Fitting a small binder to a LytTR family transcriptional regulator

A protein surface that combines an open strand edge, nonpolar side chains and scattered charges poses a mixed chemical problem. A partner must replace the water around the backbone groups with hydrogen bonds of its own, cover the nonpolar area closely and avoid burying charges unpaired. The target here, a LytTR family transcriptional regulator from a Saprospiraceae bacterium, presents such a surface to an 80-residue minibinder. All structures and effects on binding described below are computed, and none has been checked by experiment.

The target sequence is MKLLKQYDPGSYLQKETETLILRHEPSLHAVIEATGRIILPIPGGYQCCLPEEILYLKADSNYTEINYTDGSKKLLSKTLKVLEDILPSHQFFRIHKSYLVNAAHITDIILSTHESAVKLTGGHTIPVSRDKKGVLQFK

The starting binder is SNYLIISADNSDDDTIKAIYDFFRNNNGDGDDDDDGDDDGDDDDDDDDDDGSYLEAIAQLVLRILSFIAEWRARRAARAA

The predicted pose of the binder on its target:
Amino acid sequence: MKLLKQYDPGSYLQKETETLILRHEPSLHAVIEATGRIILPIPGGYQCCLPEEILYLKADSNYTEINYTDGSKKLLSKTLKVLEDILPSHQFFRIHKSYLVNAAHITDIILSTHESAVKLTGGHTIPVSRDKKGVLQFK
Amino acid sequence: SNYLIISADNSDDDTIKAIYDFFRNNNGDGDDDDDGDDDGDDDDDDDDDDGSYLEAIAQLVLRILSFIAEWRARRAARAA
């Protein structure tokens, strides 16, 4: 059973055939989520992956860069906000207007009066924003 | 500048207390001997207030540590 082709996160309406297939089998979506997998919109379809594979996401103009733990990257023409709404909010944290980090890969948290940051596996350091609008408000 | 480094491996009560103490000691006003807040001028988004920033960071850190603790418990249960 394949859900890797087309899935519109937050809606069962499909622009292509795979979303309609998914709507006809609503229990399949629940089964995939029960395995701990997530479904990401990618160019030409969707990708089903484990949350552990994603290290962090970075906003880049009109694109979002998904950074994977293996060092590979994928560029999506979706805003960081859209991807934040798709990803598990208890695991992926919007710590900066430009960054969404996977807490499973945080190795250290650096608290500072002005420039707090988190360190991720692989040596990445991601700043925490001072901007409270929508970044540090937990909604 | 003053800072605290928290390892993600360490979410015990001593670590949580250290986070709370860091924010209490470094939150400019409003956690000890001040009336704290703006004078009720909560009109707009913010007042460029370091105390509000530190409180927001504390909430974020606690949620992150809670996730990490649950994540480890889940993996330990699967390995058993």
């Amino acid at each position: 059973m394949k859900l890797l082709k087309q899935y519109d996160p937050g809606s069962y309406l499909q622009k292509e055939t795979e979303t309609l297939i998914l709507r006809h089998e609503p229990s399949l979506h629940a089964v995939i989520e029960a395995t701990g997998r997530i479904i990401l919109p990618i160019p030409g379809g969707y990708q089903c992956c484990l949350p552990e594979e994603i290290l962090y996401l970075k906003a880049d103009s009109n694109y979002t860069e998904i950074n994977y733990t293996d060092g590979s990257k994928k560029l999506l023409s979706k805003t960081l906000k859209v991807l934040e709404d798709i990803l598990p909010s208890h695991q992926f944290f919007r710590i900066h207007k430009s960054y969404l980090v996977n807490a499973a890969h945080i190795t250290d948290i650096i608290l500072s009066t002005h420039e707090s940051a988190v360190k991720l596996t692989g040596g990445h350091t991601i700043p925490v924003s001072r901007d409270k609008k929508g970044v540090l408000q937990f909604k | 500048s003053n800072y605290l480094i928290i390892s993600a491996d360490n979410s015990d009560d001593d670590t949580i207390k250290a986070i709370y103490d860091f924010f209490r000691n470094n939150n400019g006003d409003g956690d000890d001997d001040d009336d704290g807040d703006d004078d009720g001028d909560d009109d707009d988004d913010d007042d460029d207030d370091d105390g509000s920033y530190l409180e927001a960071i504390a909430q974020l850190v606690l949620r992150i540590l809670s996730f990490i603790a649950e994540w480890r418990a889940r993996r330990a249960a699967r390995a058993a």

In the starting model, the binder's short strand pairs with the target backbone at Thr107, Ile109 and Leu111. Its first helix lies against target Leu111 through Thr113, and its second crosses a nonpolar patch that includes target Phe93, Ile95 and Phe138. Each trial alters the parent, meaning the best design so far. Substituted residues always belong to the binder, and the residues they touch belong to the target.

The first trial is Phe23Tyr/Ser52Gly/Ala56Leu. Phe23 has no steady target contact, Ser52 hydrogen-bonds to Lys132, and Ala56 rests on Leu136. The variant ranks level with the parent and is set aside. Tyr23 stays off the target and Gly52 loses the hydrogen bond, while Leu56 reaches both Lys132 and Leu136. The loss and the gain may cancel, or both may be minor.

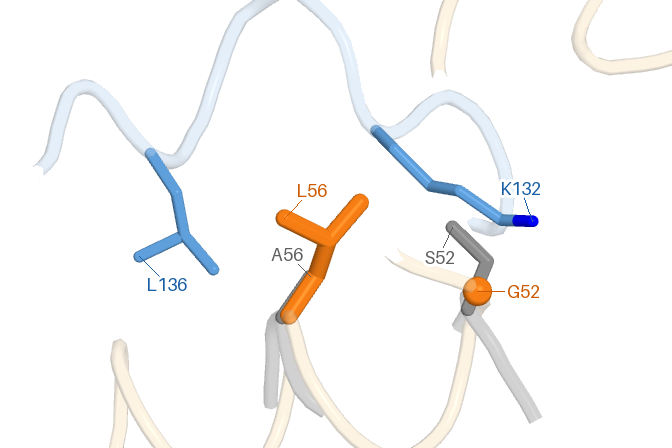
Ala56Leu and Ser52Gly are shown with target Lys132 and Leu136, with old side chains in gray, new ones in orange and target residues in blue. Here and below, any dashes link polar atoms that lie close in one sampled model; the description keeps to bonds found in a majority of the models.

Asp50Met changes a second-helix residue that has no steady hold on the target. The modelled interaction gets stronger, and this design becomes the parent. Met50 makes no steady contact either. Elsewhere, binder Ile5 gains target Asp108, and binder Phe23 replaces Asn26 against target Thr113. Removing a charge from a very acidic stretch may help the binder settle, but the contacts offer no direct explanation.

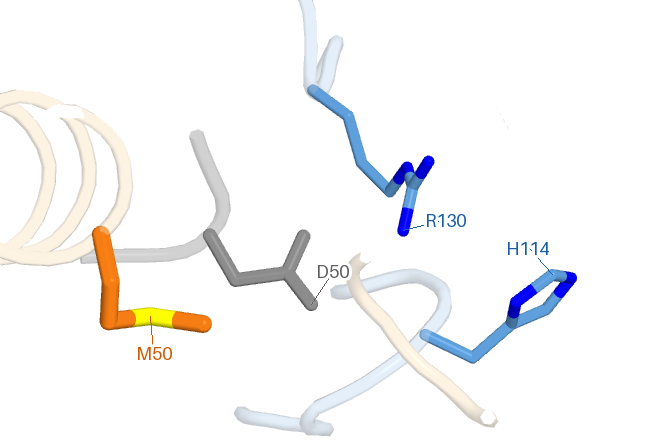
Asp50Met is shown with target His114 and Arg130.

In Phe23Pro/Asn26Ser/Asp31Asn/Ala56Leu, the outgoing Phe23 lies on Leu111 and Thr113, Asn26 grazes Thr113, Asp31 has no regular partner, and Ala56 touches Leu136. The set is predicted to impair binding severely and is dropped. No reliable bound arrangement emerges. Proline is the likeliest cause, since it lacks the backbone NH that a helix needs and Leu56 was tolerated earlier, though its effect is not isolated.

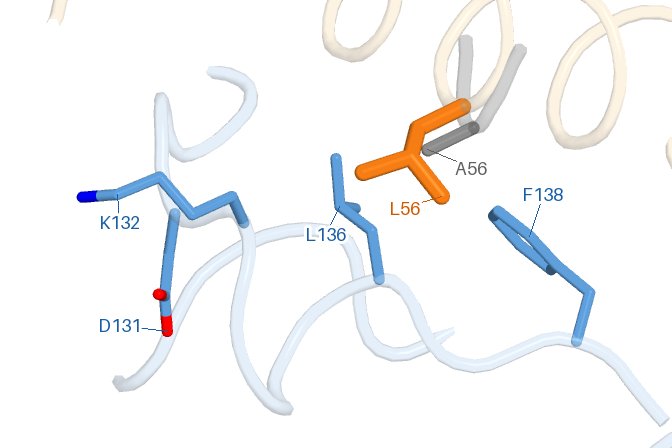
Ala56Leu is shown with target Asp131, Lys132, Leu136 and Phe138.

Phe22Trp/Ala56Gly/Ile57Leu alters both helices. Phe22 covers Leu111 and Ser112, Ala56 meets Leu136, and Ile57 sits against Leu111. This variant ranks higher, and all three substitutions are carried forward. Trp22 extends its coverage to Thr113, Leu57 adds Ser116, and Gly56 only brushes Phe138. Binder Tyr53 also gains a hydrogen bond to the backbone of target Ser112. The larger ring and reshaped aliphatic side chain may fit this region better, but the credit cannot be divided.

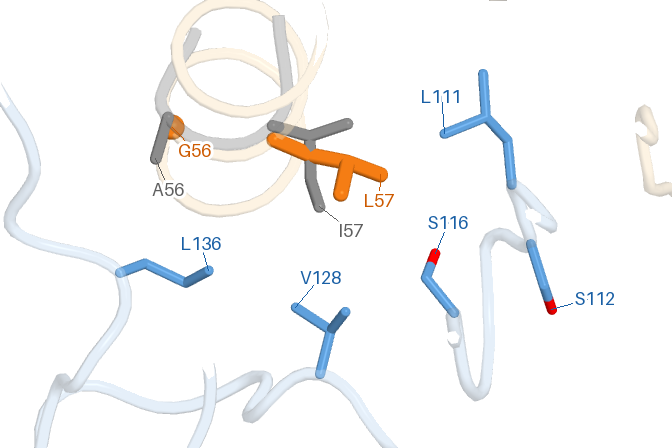
Ile57Leu and Ala56Gly are shown with target Leu111, Ser112, Ser116, Val128 and Leu136.

Next comes Ala8Ser/Met50Gln/Gly56Tyr. Ala8 touches Thr107 and pairs with its backbone, Met50 now rests on Thr113, and Gly56 scarcely reaches Phe138. Predicted binding is essentially unchanged, so the parent stays. Ser8 adds hydrogen bonds to the backbone of Ile106 and Thr107, Gln50 bonds to Arg130 and the Thr113 backbone, and Tyr56 covers Leu136 and Phe138. The new polar contacts may do little more than repay the cost of shedding water.

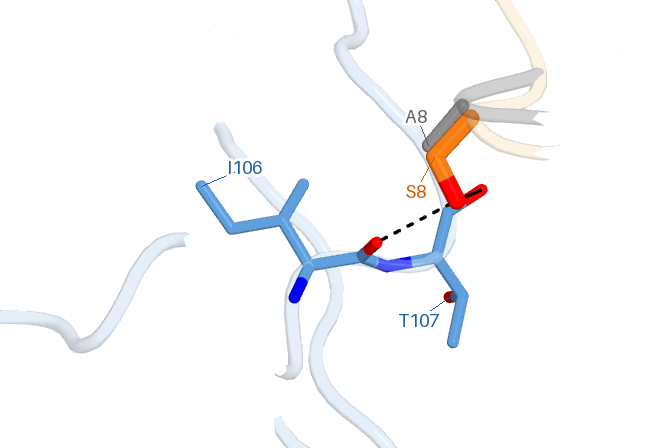
Ala8Ser is shown with target Ile106 and Thr107.

Tyr3Thr/Ser7Arg/Asp41Glu/Ser52Glu replaces a tyrosine lying on Ser112, a serine skimming Thr107 and Asp108, and two residues, Asp41 and Ser52, with no steady contact in this parent. The combination is predicted to stabilize the complex and becomes the new parent. Thr3 lightly touches Ile110 through Ser112, Arg7 stays as peripheral as the serine, Glu41 remains free, and Glu52 meets Val135. Threonine suits strands and glutamate suits helices, so better support for the binder's fold is one possible reason.

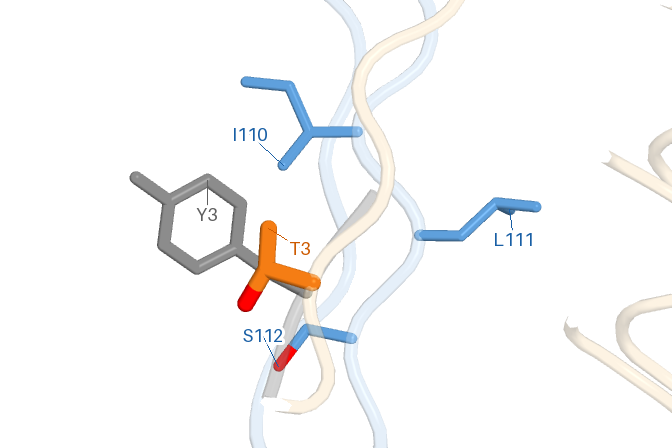
Tyr3Thr is shown with target Ile110, Leu111 and Ser112.

Tyr53Leu/Leu60Gln/Phe67Ala/Arg72Phe runs along the second helix. Tyr53 lies against Thr113, Arg130 and Gly134 and hydrogen-bonds to Ser112, Ser116 and Gly134. Leu60 contacts Phe93, Ile95, Val128 and Leu136, Phe67 covers His90, Gln91, Ala103 and Ala104, and Arg72 has no steady partner. The variant ranks far lower and is discarded. Leu53 touches only Val135, Gln60 only Phe138 and Ala67 only Phe93, while Phe72 barely reaches Ala104. Losing two rings and putting an amide into the nonpolar patch probably unseats the helix, although no single change can be blamed.

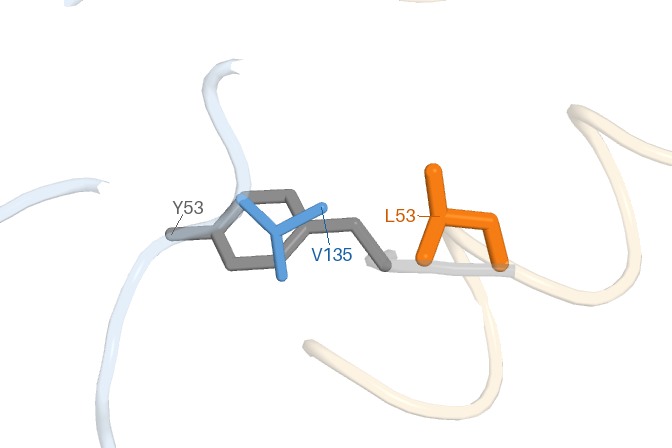
Tyr53Leu is shown with target Val135, with the old binder laid onto the new pose.

Ile6Val shortens a strand residue that pairs with the Ile109 backbone and leans on Leu111. The ranking holds steady, and Ile6 is retained. Val6 keeps the backbone bond but loses Leu111, which suggests that the side-chain contact contributes little.

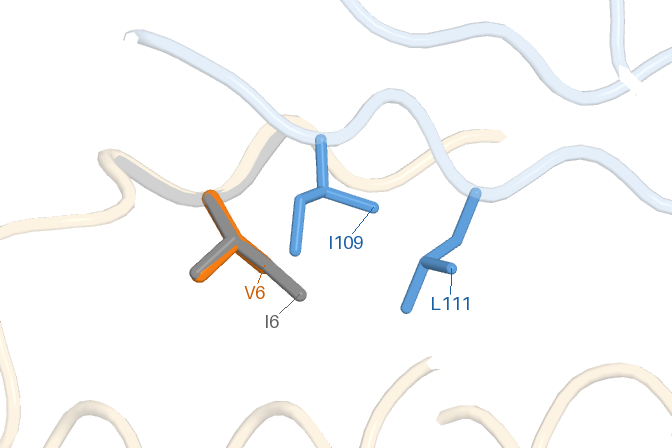
Ile6Val is shown with target Ile109 and Leu111.

In the trial Phe23Met/Gly56Phe/Leu60Val, the original Phe23 touches Leu111, Gly56 grazes Leu136, and Leu60 fits among Phe93, Ile95, Val128 and Leu136. The modelled interaction gets weaker, and the parent stands. Met23 leaves the target, Phe56 covers Val135 and Leu136, and Val60 contacts only Phe138. Since an aromatic ring was tolerated at position 56 before, position 60 is the stronger suspect. Valine is nonpolar but probably too short to fill the space that leucine occupies.

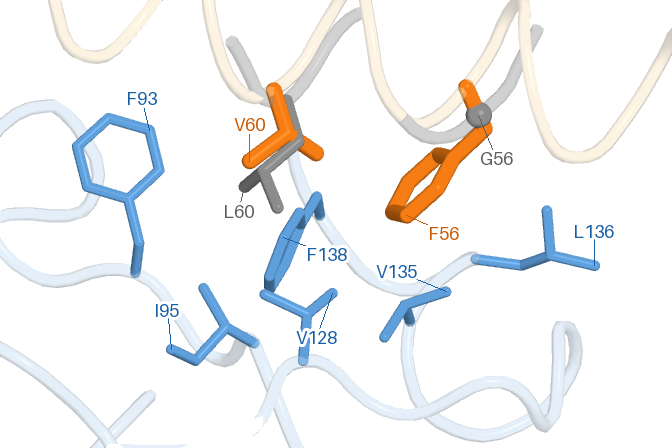
Leu60Val and Gly56Phe are shown with target Phe93, Ile95, Val128, Val135, Leu136 and Phe138.

Ile19Leu exchanges isomers at a first-helix position that just reaches Leu111. Predicted binding neither gains nor loses appreciably, and the substitution is not adopted. Leu19 makes the same glancing contact, so the branching pattern seems to matter little here.

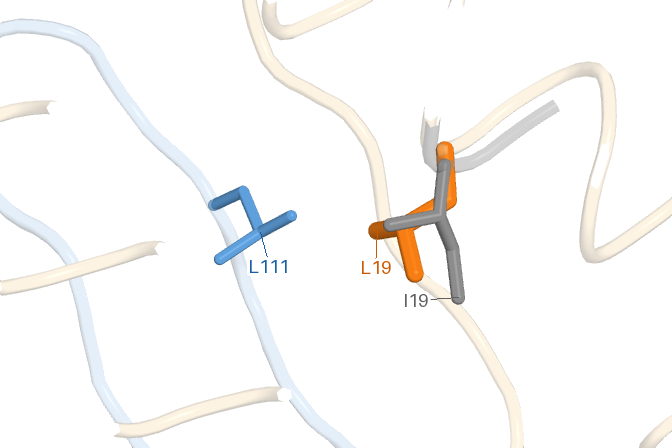
Ile19Leu is shown with target Leu111.

Asn2Asp/Thr3Ile/Ile6Val/Asp44Leu falls mostly near the amino terminus. Asn2 skims Leu111 through Thr113, Thr3 skims Ile110 through Ser112, Ile6 pairs with Ile109 and touches Leu111, and the loop residue Asp44 has no steady contact. The variant ranks alongside the parent, which is kept. Asp2 and Ile3 remain marginal, Leu44 stays off the target, and Val6 again keeps only the backbone bond. Strand pairing apparently tolerates these side-chain changes.

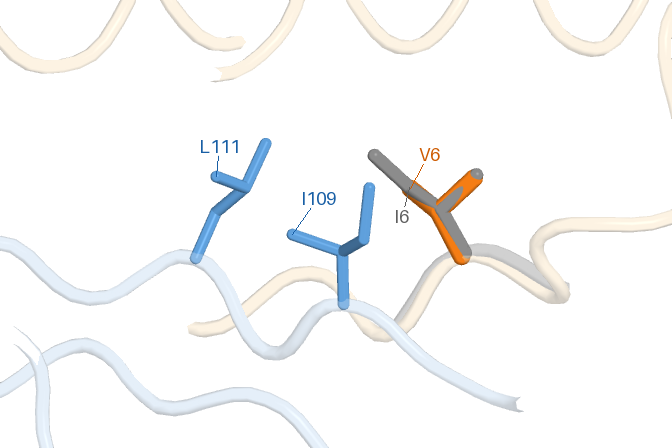
Ile6Val is shown with target Ile109 and Leu111.

Tyr53Ser removes the ring that lies against Thr113, Arg130 and Gly134, from a residue that also hydrogen-bonds to Ser112, Ser116 and Gly134. This single substitution is predicted to destabilize the complex greatly and is rejected. Ser53 finds no steady contact and the binder shifts, with its Leu57 losing target Leu111 and Ser116 and its Leu60 losing target Val128. Serine offers a hydroxyl without reach, and the earlier leucine offered bulk without a hydroxyl. Tyrosine probably anchors the helix by supplying both.

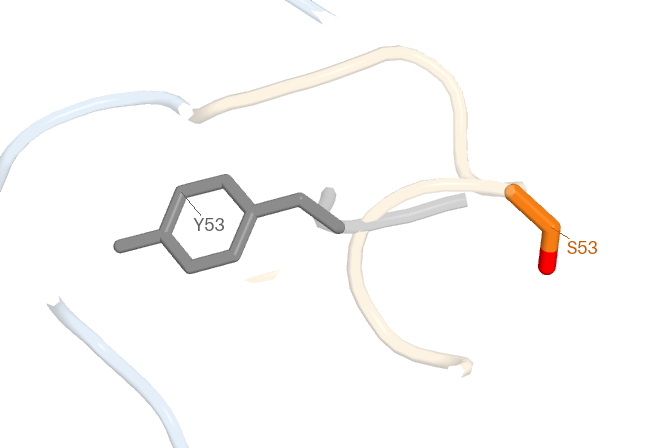
Tyr53Ser is shown with the old binder laid onto the new pose and no target residue close enough to be drawn.

Gln59Val/Val61Ala changes the neighbours of binder Leu60. Gln59 has no lasting contact in this parent, and Val61 barely meets Ile109 and Leu111. The pair is predicted to improve binding and is carried forward. Val59 rests on Phe138, and Ala61, though smaller, sits more firmly against Ile109 and Leu111. Binder Tyr53 trades its bond to the target Ser112 backbone for one to the Ser129 backbone. Alanine may let the helix approach more closely while valine gives the phenyl ring a nonpolar partner, but neither is tested alone.

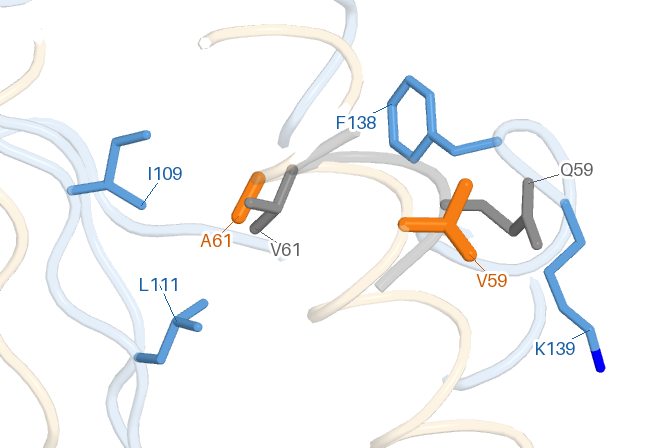
Val61Ala and Gln59Val are shown with target Ile109, Leu111, Phe138 and Lys139.

Ile6Val is then applied to this parent, where Ile6 still pairs with Ile109 and touches Leu111. The modelled interaction is about as strong as before, and isoleucine stays. Val6 preserves only the backbone bond, again suggesting that the extra carbon is dispensable.

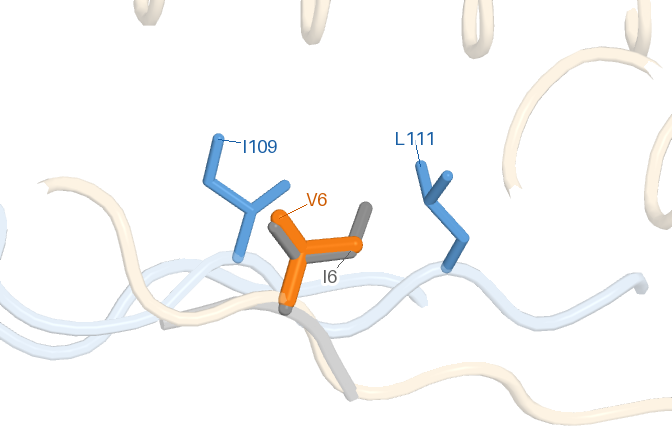
Ile6Val is shown with target Ile109 and Leu111.

Asn2Asp/Asn25Glu/Gly28Gln involves Asn2, which brushes Leu111 through Thr113, and two residues without steady target contacts. The rank hardly moves, leaving the parent in place. Asp2 forms a backbone hydrogen bond with Thr113, while Glu25 and Gln28 stay clear of the target. A bond at the exposed end of a strand may be worth little.

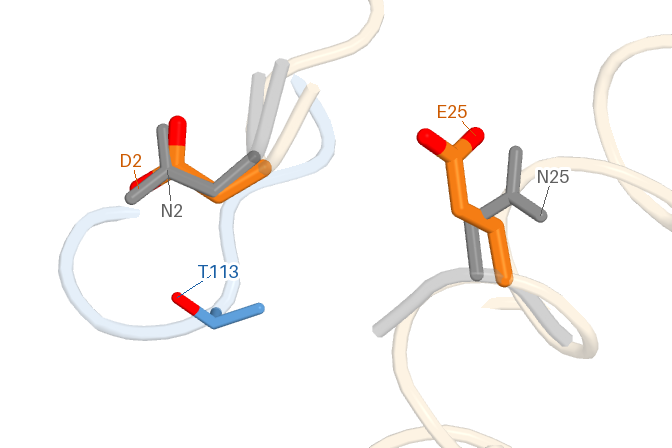
Asn2Asp and Asn25Glu are shown with target Thr113.

With Asn2Asp/Thr3Glu/Trp22Phe/Val59Arg, the residues replaced are Asn2 and Thr3, both lightly touching the region around Leu111, Trp22 on Leu111 and Ser112, and Val59 on Phe138. The design ranks lower and is not kept. Asp2 bonds to the Thr113 backbone, Glu3 lies on Ile110, and Phe22 and Arg59 keep their predecessors' partners. Binder Tyr53 loses target Ser129 and Asp131, and binder Leu54 loses target Thr113. Asp2 was tolerated before, so the smaller ring or the charges placed beside nonpolar side chains are likelier causes.

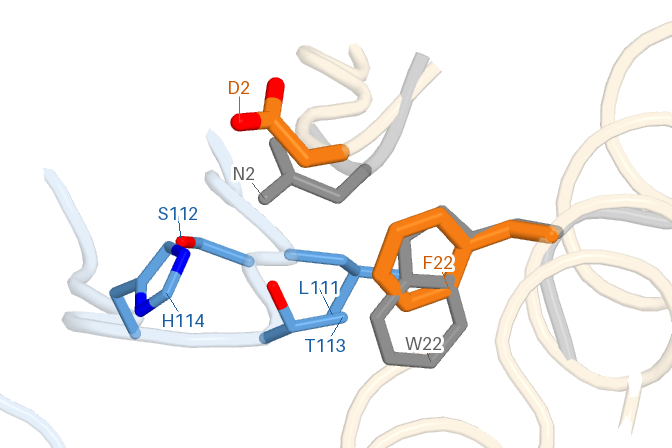
Trp22Phe and Asn2Asp are shown with target Leu111, Ser112, Thr113 and His114.

Glu52Thr/Leu54Ile/Phe67Tyr alters the second helix, where Glu52 now forms a salt bridge with Lys132, Leu54 touches Thr113, and Phe67 covers His90, Gln91, Ala103 and Ala104. These substitutions are predicted to impair binding, and the parent is retained. Thr52 merely grazes Gln137, Ile54 keeps Thr113, and Tyr67 adds a hydrogen bond to Gln91. Binder Asp49 also loses its salt bridge to target Lys132, and binder Glu55 loses target Lys139. Lost charge pairing may outweigh the new bond, and two beta-branched residues may make the helix less stable.

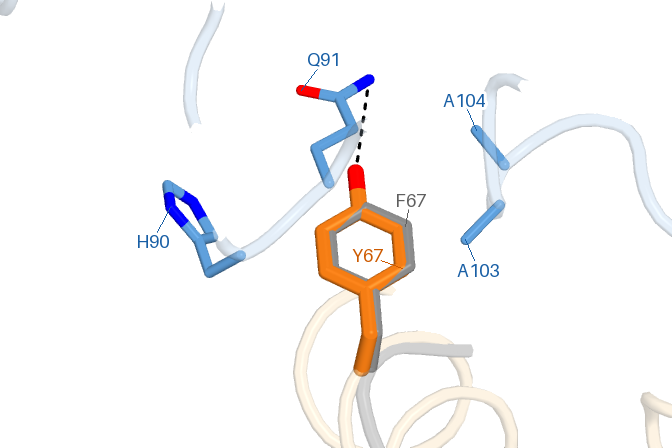
Phe67Tyr is shown with target His90, Gln91, Ala103 and Ala104.

The best design overall is the one produced by Gln59Val/Val61Ala, which also carries Tyr3Thr, Ser7Arg, Phe22Trp, Asp41Glu, Asp50Met, Ser52Glu, Ala56Gly and Ile57Leu. It ranks far above the starting binder, and its interface is modelled with confidence.

Its sequence is SNTLIIRADNSDDDTIKAIYDWFRNNNGDGDDDDDGDDDGEDDDDDDDDMGEYLEGLAVLALRILSFIAEWRARRAARAA

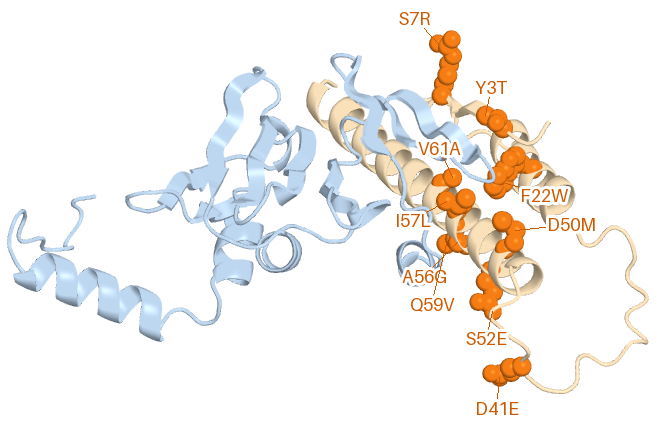
The final complex is shown with the target in pale blue, the binder in pale orange and the side chains that differ from the start as orange spheres.

For this target, the predictions favor a strand that pairs binder positions 4, 6 and 8 with the backbone of target Leu111, Ile109 and Thr107, together with a closely fitted helix. The clearest side-chain preference is tyrosine at binder position 53, which in the best design hydrogen-bonds to the target Ser129 backbone and lies against Arg130. On evidence from combined substitutions, the predictions also favor leucine at 60 to fill the patch formed by target Phe93, Ile95, Val128 and Phe138, an aromatic ring at 67 over target His90 and Ala103, and tryptophan at 22 against target Leu111. Compact nonpolar residues suit positions 59 and 61, and acidic residues at 49, 52 and 55 complement target Lys132 and Lys139. Positions 2, 6, 19 and 56 appear more forgiving. The changes to avoid are loss of the ring at 53, a short or polar side chain at 60, proline within the first helix and, less certainly, new charges against the target's nonpolar surface.